Interviewer: What surface of the target does this binder cover?

Designer: A patch of short helices and loops on a bacterial CRISPR-associated protein, where charged side chains sit among leucines and prolines. The binder is a nanobody. Every structure and change in binding here is computed, with no measurement to confirm it.

Interviewer: The target sequence is: MPKPHTLLCTIGTSLFHPNLSKLKDATRDPTLAALAQAYGLIDWQKVAELLHELEPTDRLCGAEINSVTDLLKQGFIERVHLHLLHSDTDDGQAIAKILQFYFKADGWQVTPHRVEGLRDDDPRAFRTHGLRNLAKIFGERVRETGAGFCAINATGGYKAQIAIAVLMGQALDIPVYYKHERFDAIIPFPPMPVALDFSIWQRASGMFMVLGKGEVVPWEQYREDWDERFETLINREEIDGND

The starting nanobody is: DVQLVESGGGLVQAGGSLRLSCAASGFTFSKKAMYWGRQAPGKGREWVSGILGSGGTTAYASSVKGRFTISRDNAKNTLYLQMNNLKPEDTALYYCVKRLYTSYYDPDEISENDYWGQGTQVTVSS

Predicted structure:
Amino acid sequence: MPKPHTLLCTIGTSLFHPNLSKLKDATRDPTLAALAQAYGLIDWQKVAELLHELEPTDRLCGAEINSVTDLLKQGFIERVHLHLLHSDTDDGQAIAKILQFYFKADGWQVTPHRVEGLRDDDPRAFRTHGLRNLAKIFGERVRETGAGFCAINATGGYKAQIAIAVLMGQALDIPVYYKHERFDAIIPFPPMPVALDFSIWQRASGMFMVLGKGEVVPWEQYREDWDERFETLINREEIDGND
Amino acid sequence: DVQLVESGGGLVQAGGSLRLSCAASGFTFSKKAMYWGRQAPGKGREWVSGILGSGGTTAYASSVKGRFTISRDNAKNTLYLQMNNLKPEDTALYYCVKRLYTSYYDPDEISENDYWGQGTQVTVSS
């Protein structure tokens, strides 16, 4: 019954592209001119201060500010702790820093997380490390806090991040929220009351070992029974490669 | 509800001065940038001036720069426009505006989605 007070947010790039990066071309608007200047000077604290000149529902503030604001306004969450899960890129880190300044000034406790390998300019690292590390961070943060107090905001990020967020929400038994840009509405993905066959779900990648009490989750065909065997299967692939 | 109520308009001879006021309510005035816009007869709405919530940074359309001064009193939730050396082409309905940016690719465009007052008429005779 208590609302989640710990929100895990995936972070996209819309605040920079196209939003802030387009402003440098001109404006007579003092807010937009100041934002363009602060962005060009890499003054991320000033950028955050200037974003507070806008309504948090302004599209210029970006999907993250829009969606967190709507989640609070609609009563889905309480304002306590915000985890920012950002790409392993300079833009991702900069955006997370801006959001950290922004939300701290709005009364949140804010913790940024650089997700190793989560980058679109290295498809191999993205596939092998990035998505796995994202799922690991979800599991670790939920374990630290308790599932009953956590929610995921999956509005920002790559499409694959959204998929991982939804899968982790089902596996961790926590709600996942997404703000649909065109409908301008929060779309909840609550944990399903009818479980997907839990053994099938345990076949997903390594994510479930992070979720559970340390047990291994099987992946694909060989991962159907991964509760106890996920770590063994991975270790066998590294050592043996034939199992 | 956002409410913006303009006053101070009137009829004035060319070269004269007027001071417009805008009483604002329904939001934290001191934390939000505010703007003046105008609409001349038979023309579209035009951006005139803007000021950050702190009052520290201002901007003006080229047609009014040097003649108009935007200011605010955050203790009174009031926005001002001091208009000096008025010209017949300044004749317009003047609006207090609080912006809502729904189009990122046209940052100087003032849109119907912004919050506008009812306006106060300024008429400059020759």

How do they meet?

Designer: Numbering sequentially along each chain, without an antibody scheme, the binder's CDR1 and CDR2 loops gather around target P30, T31 and E53. In CDR3, K98 and R99 form salt bridges with target E55 and D29, respectively.

Interviewer: Judge the first round, T57→Q + Y104→L + Y105→D: does binding drop?

Designer: No, it is predicted to climb, and this becomes the current lead. In CDR3, Y104 has no steady contact, whereas L104 rests against target N19 and K22, and D105 forms a salt bridge with K22. Q57 in CDR2 stays peripheral. Binder T102 gains hydrogen bonds to target D58, while binder Y35 and Y101 each lose a bond. No single swap can take the credit.

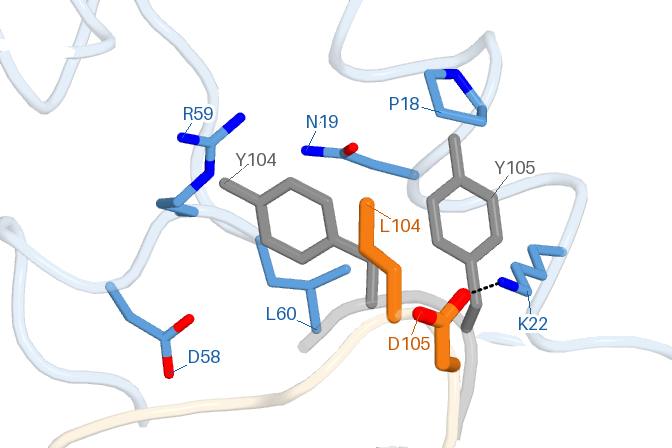
Y104→L + Y105→D near target P18, N19, K22 and R59, with old side chains gray, new ones orange and target residues blue. Throughout, dashed lines are the polar contacts of just the one model drawn; some don't hold up in repeat predictions, and the text doesn't count them.

Interviewer: Is K31→R likely to make the binder stickier?

Designer: No, predicted binding is about unchanged, so K31 stays. This CDR1 lysine only brushes target H52 and E53. Arginine hydrogen-bonds to H52 and pairs with target D106, yet those added contacts bring no clear benefit.

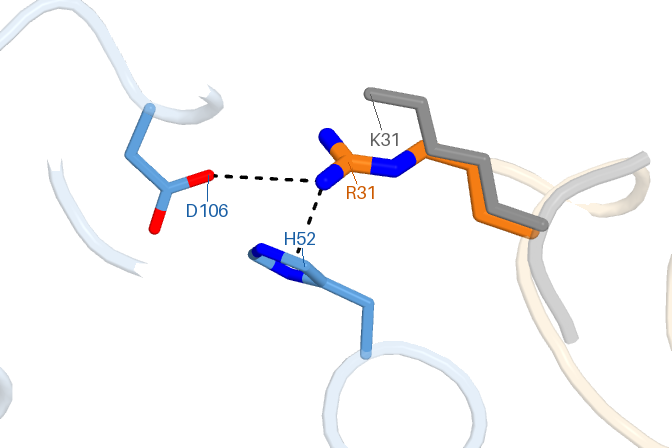
K31→R beside target H52 and D106.

Interviewer: What's Y101→D likely to do to binding?

Designer: Enhance it, the predictions say, so it joins the current lead. By now this CDR3 tyrosine only grazes target D58. Aspartate forms a salt bridge with target R59 and hydrogen-bonds to its backbone, which presumably outweighs sitting near the negative D58.

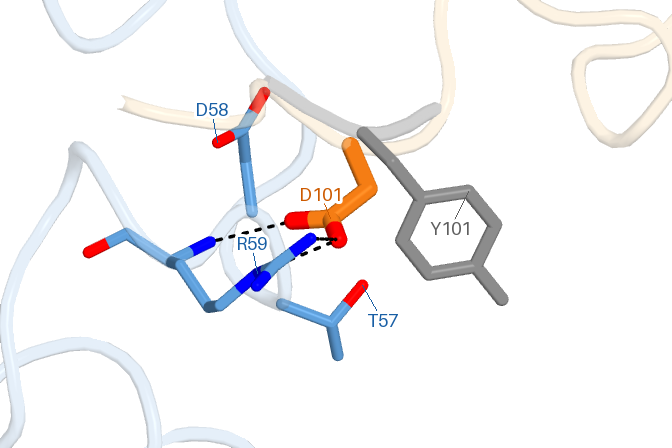
Y101→D beside target T57, D58 and R59.

Interviewer: If G53→S goes in, is the complex more or less stable?

Designer: More stable in the model, and the swap is kept. This CDR2 glycine bonds to target E53 through its backbone. Serine preserves that and adds a side-chain hydrogen bond to the same glutamate, a plausible source of the gain.

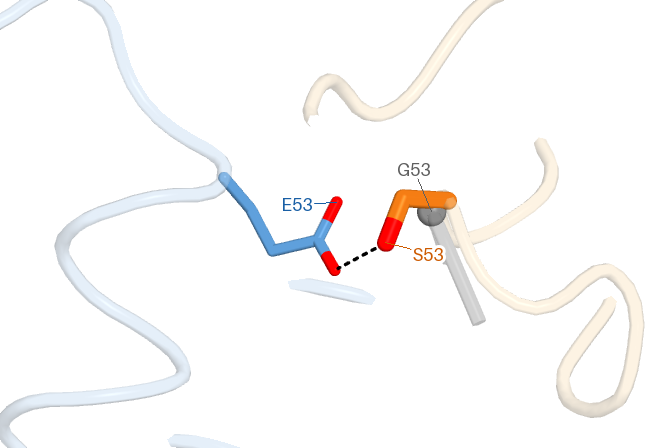
G53→S beside target E53.

Interviewer: Is K32→R + L100→T + D108→S worse at binding than the current lead?

Designer: Yes, it is predicted to be far worse, and is dropped. D108 in CDR3 lies against target T27 and R28 and hydrogen-bonds to the backbone of R28 and D29; serine holds nothing steadily. In CDR1, R32 keeps lysine's salt bridge to target E55 but loses the contacts with E53 and L54. Binder position 100 stays marginal. Losing D108's hold may matter, but the swaps aren't separated.

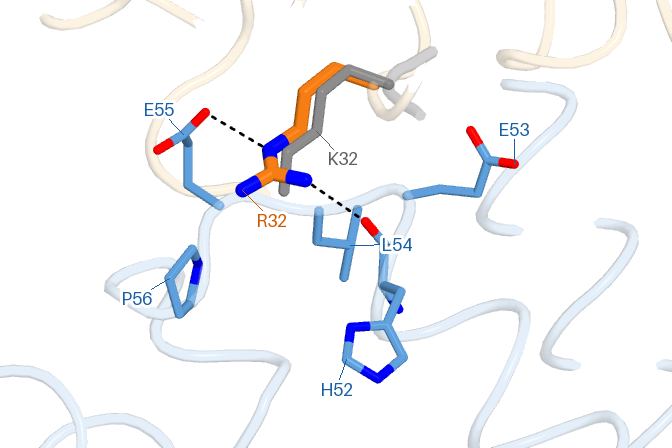
K32→R beside the target stretch from H52 to P56.

Interviewer: Judge Q57→I + T102→Y + D108→W: does binding drop?

Designer: Yes, predicted binding drops steeply, so none is kept. In the current lead, T102 in CDR3 nestles against target L32 and L60 and bonds to D58, while binder D108 holds the loop around target R28. Large aromatic rings may not fit there, but the variant has no reliable modelled placement, so its contacts are unknown.

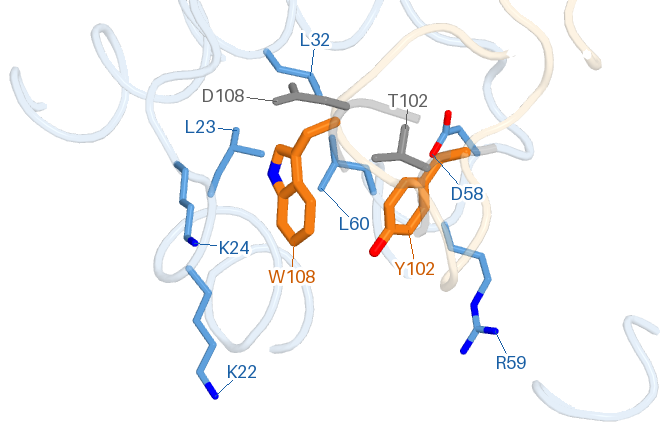
T102→Y + D108→W with target K22, L23, L32, D58 and L60.

Interviewer: Is S53→R + K98→P + D108→Y likely to make it stickier?

Designer: No, it is expected to be far less sticky, and the current lead stands. The swaps remove side chains that bond to target E53, E55 and the R28 loop, and proline could also distort the base of CDR3. That is inference, since the model cannot place this variant with confidence.

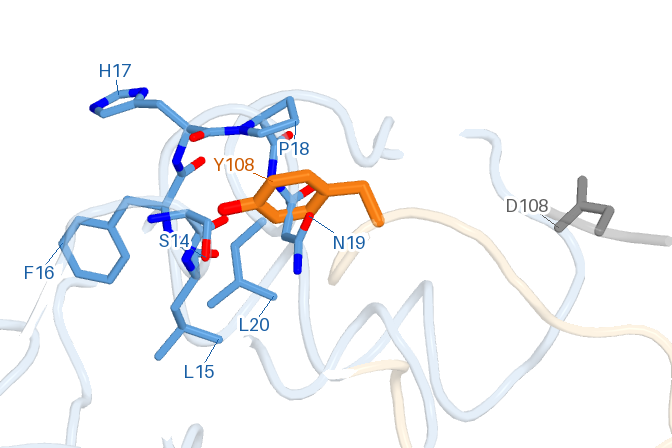
D108→Y, with the variant laid onto the earlier design's pose, and target residues S14 to L20.

Interviewer: What's L52→N likely to do?

Designer: Diminish predicted binding, so L52 stays. This CDR2 leucine lies against target P30, T31 and E53, which asparagine only skims. Hydrogen bonds from binder A33 and Y35 also disappear. The spot seems to prefer a greasy side chain to a polar amide.

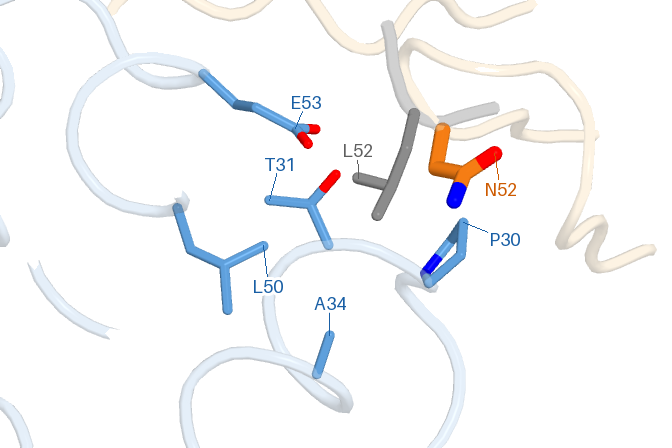
L52→N among target P30, T31, A34, L50 and E53.

Interviewer: With L100→I, is the complex more or less stable?

Designer: About equally stable, as computed, and L100 remains. This CDR3 leucine sits at the fringe of target E55, T57 and D58. Isoleucine settles more closely against E55, but a hydrocarbon probably gains little from touching a charged residue.

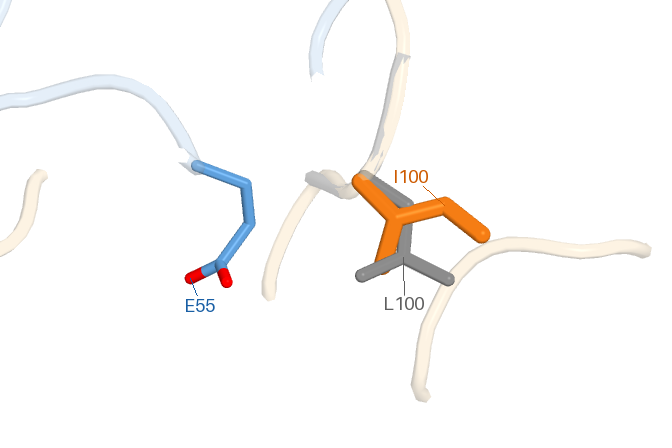
L100→I beside target E55.

Interviewer: Is G50→F + T58→Y + D101→M worse than the current lead?

Designer: Yes, far worse by prediction, so it is set aside. Methionine touches target D58 and R59 but cannot reproduce aspartate's salt bridge. In CDR2, F50 presses against target P30 and T31, where glycine makes little contact, and Y58 finds no steady partner. Binder L52 loses touch with target T31. Both lost charge pairing and crowding could contribute.

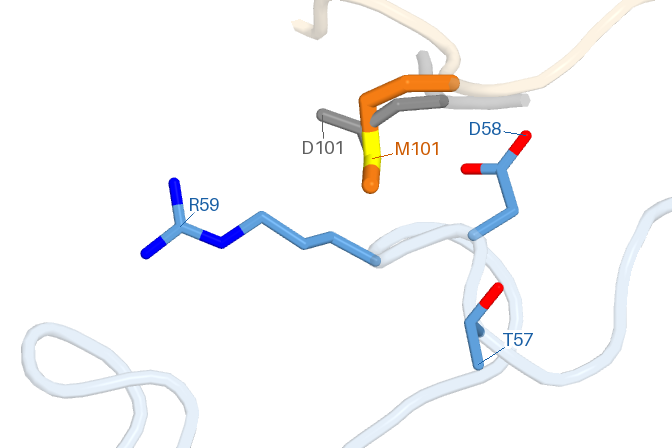
D101→M beside target T57, D58 and R59.

Interviewer: Judge A33→K + S103→F + L104→V: does binding drop?

Designer: Yes, sharply in the predictions, and the current lead is unchanged. K33 in CDR1 adds contact with target T31 and L54. In CDR3, F103 spreads over target P18, N19, R59 and L60, where serine only brushes R59, but V104 loses leucine's hold on P18 and N19. Binder Y35, T102 and D108 lose contacts too, so the added bulk may unsettle the existing fit.

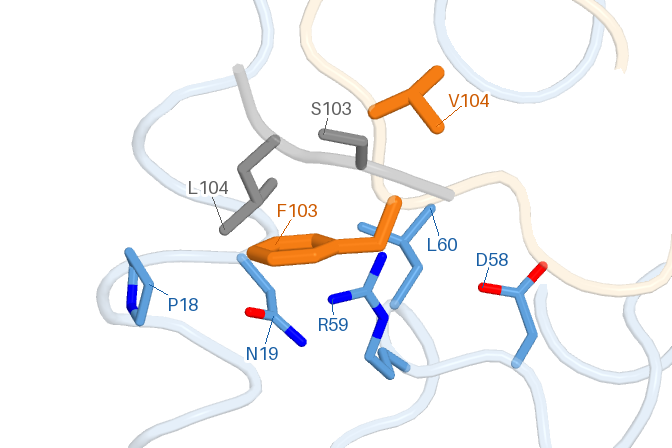
S103→F + L104→V near target P18, N19, D58, R59 and L60.

Interviewer: Is S53→G + D101→R + T102→I likely to make it stickier?

Designer: No, it is modelled as less sticky and isn't carried forward. Glycine gives up serine's extra bond to target E53, undoing an earlier gain. R101 puts a positive charge beside target R59, replacing attraction with likely repulsion. I102 keeps the backbone bond to target D58 but lacks threonine's hydroxyl for the side-chain bond.

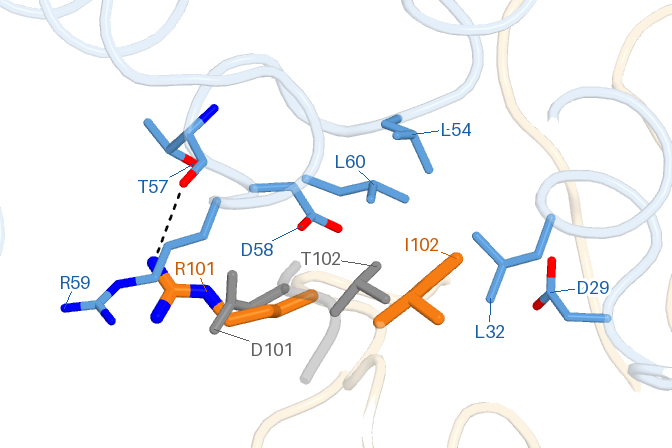
D101→R + T102→I among target L32, L54, D58, R59 and L60.

Interviewer: What's R99→N likely to do to binding?

Designer: Greatly diminish it, according to the prediction, so R99 stays. This CDR3 arginine pairs with target D29, and asparagine is shorter and uncharged. No trustworthy arrangement emerges for the variant, but as a lone swap it suggests that the salt bridge is an anchor.

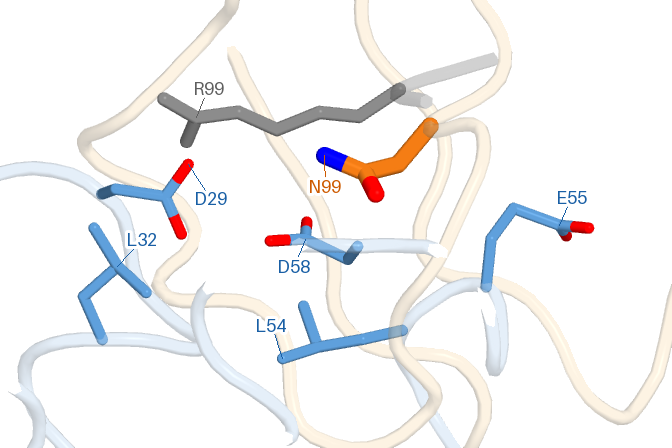
R99→N, with the variant laid onto the earlier design's pose, near target D29, L32, L54, E55 and D58.

Interviewer: If Q57→M goes in, is the complex more or less stable?

Designer: Its computed stability is about the same, so the swap isn't adopted. Glutamine hovers by target P30 and A34. Methionine makes firmer contact with A34, apparently too small a change to matter.

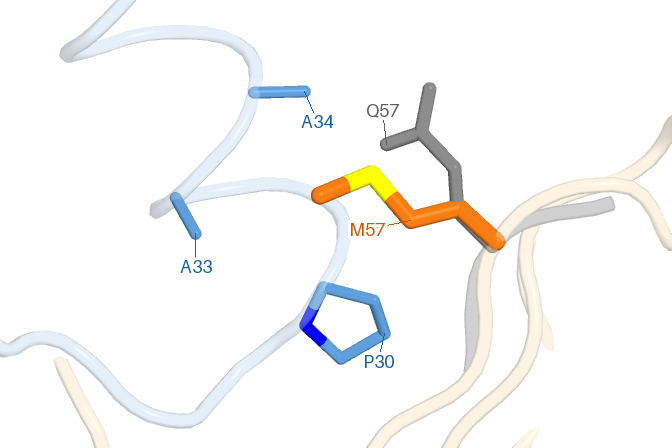
Q57→M near target P30, A33 and A34.

Interviewer: Is Q57→A worse at binding than the current lead?

Designer: No, it is predicted to be roughly equivalent, and Q57 stays. Alanine retains only a glancing contact with target P30. Salt bridges appear from binder D105 and E109 to target K22 and R28, without a net gain. With glutamine, methionine and alanine faring alike, this side chain seems to contribute little.

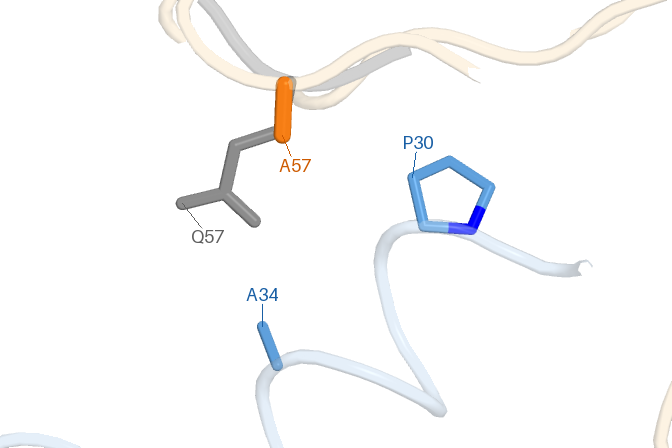
Q57→A near target P30 and A34.

Interviewer: Which design comes out best overall?

Designer: The one carrying T57→Q + Y104→L + Y105→D, then Y101→D and G53→S. It is predicted to bind far better than the start, with a confidently modelled interface.

Its sequence is: DVQLVESGGGLVQAGGSLRLSCAASGFTFSKKAMYWGRQAPGKGREWVSGILSSGGQTAYASSVKGRFTISRDNAKNTLYLQMNNLKPEDTALYYCVKRLDTSLDDPDEISENDYWGQGTQVTVSS

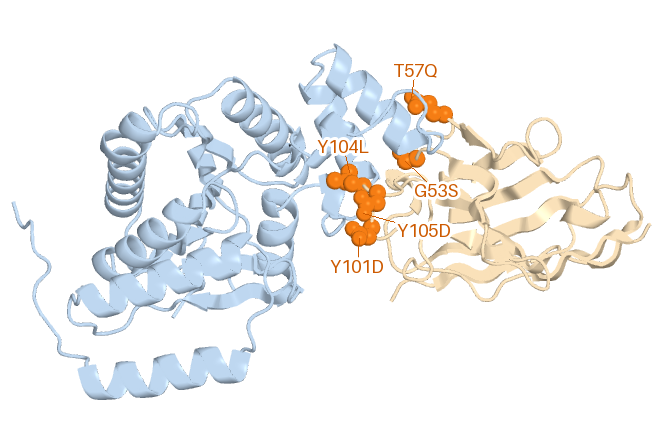
The whole final complex, with the target pale blue, the binder pale orange and side chains that differ from the start as orange spheres.

Interviewer: So what does this target want from a binder?

Designer: The predictions favor charges matched locally and well-placed hydrogen bonds. Single swaps give the clearest support: arginine at binder position 99 for target D29, aspartate at 101 for target R59, serine at 53 for target E53, and hydrophobic leucine at 52 against target P30 and T31.

The modelled interface also uses binder K32 and K98 to pair with target E55, T102 to bond to target D58, L104 to cover target P18 and N19, and D108 to hold the backbone of target R28 and D29. Those positions change only in groups, so their individual importance is less certain. Binder Y35, W47 and A59 make contacts but are never varied.

The predictions argue against removing those charge pairs, putting a polar amide at 52, or adding bulky side chains in combination around an already close fit. Binder positions 31, 57 and 100 tolerate the single swaps tried, but extra contact there brings no clear predicted gain.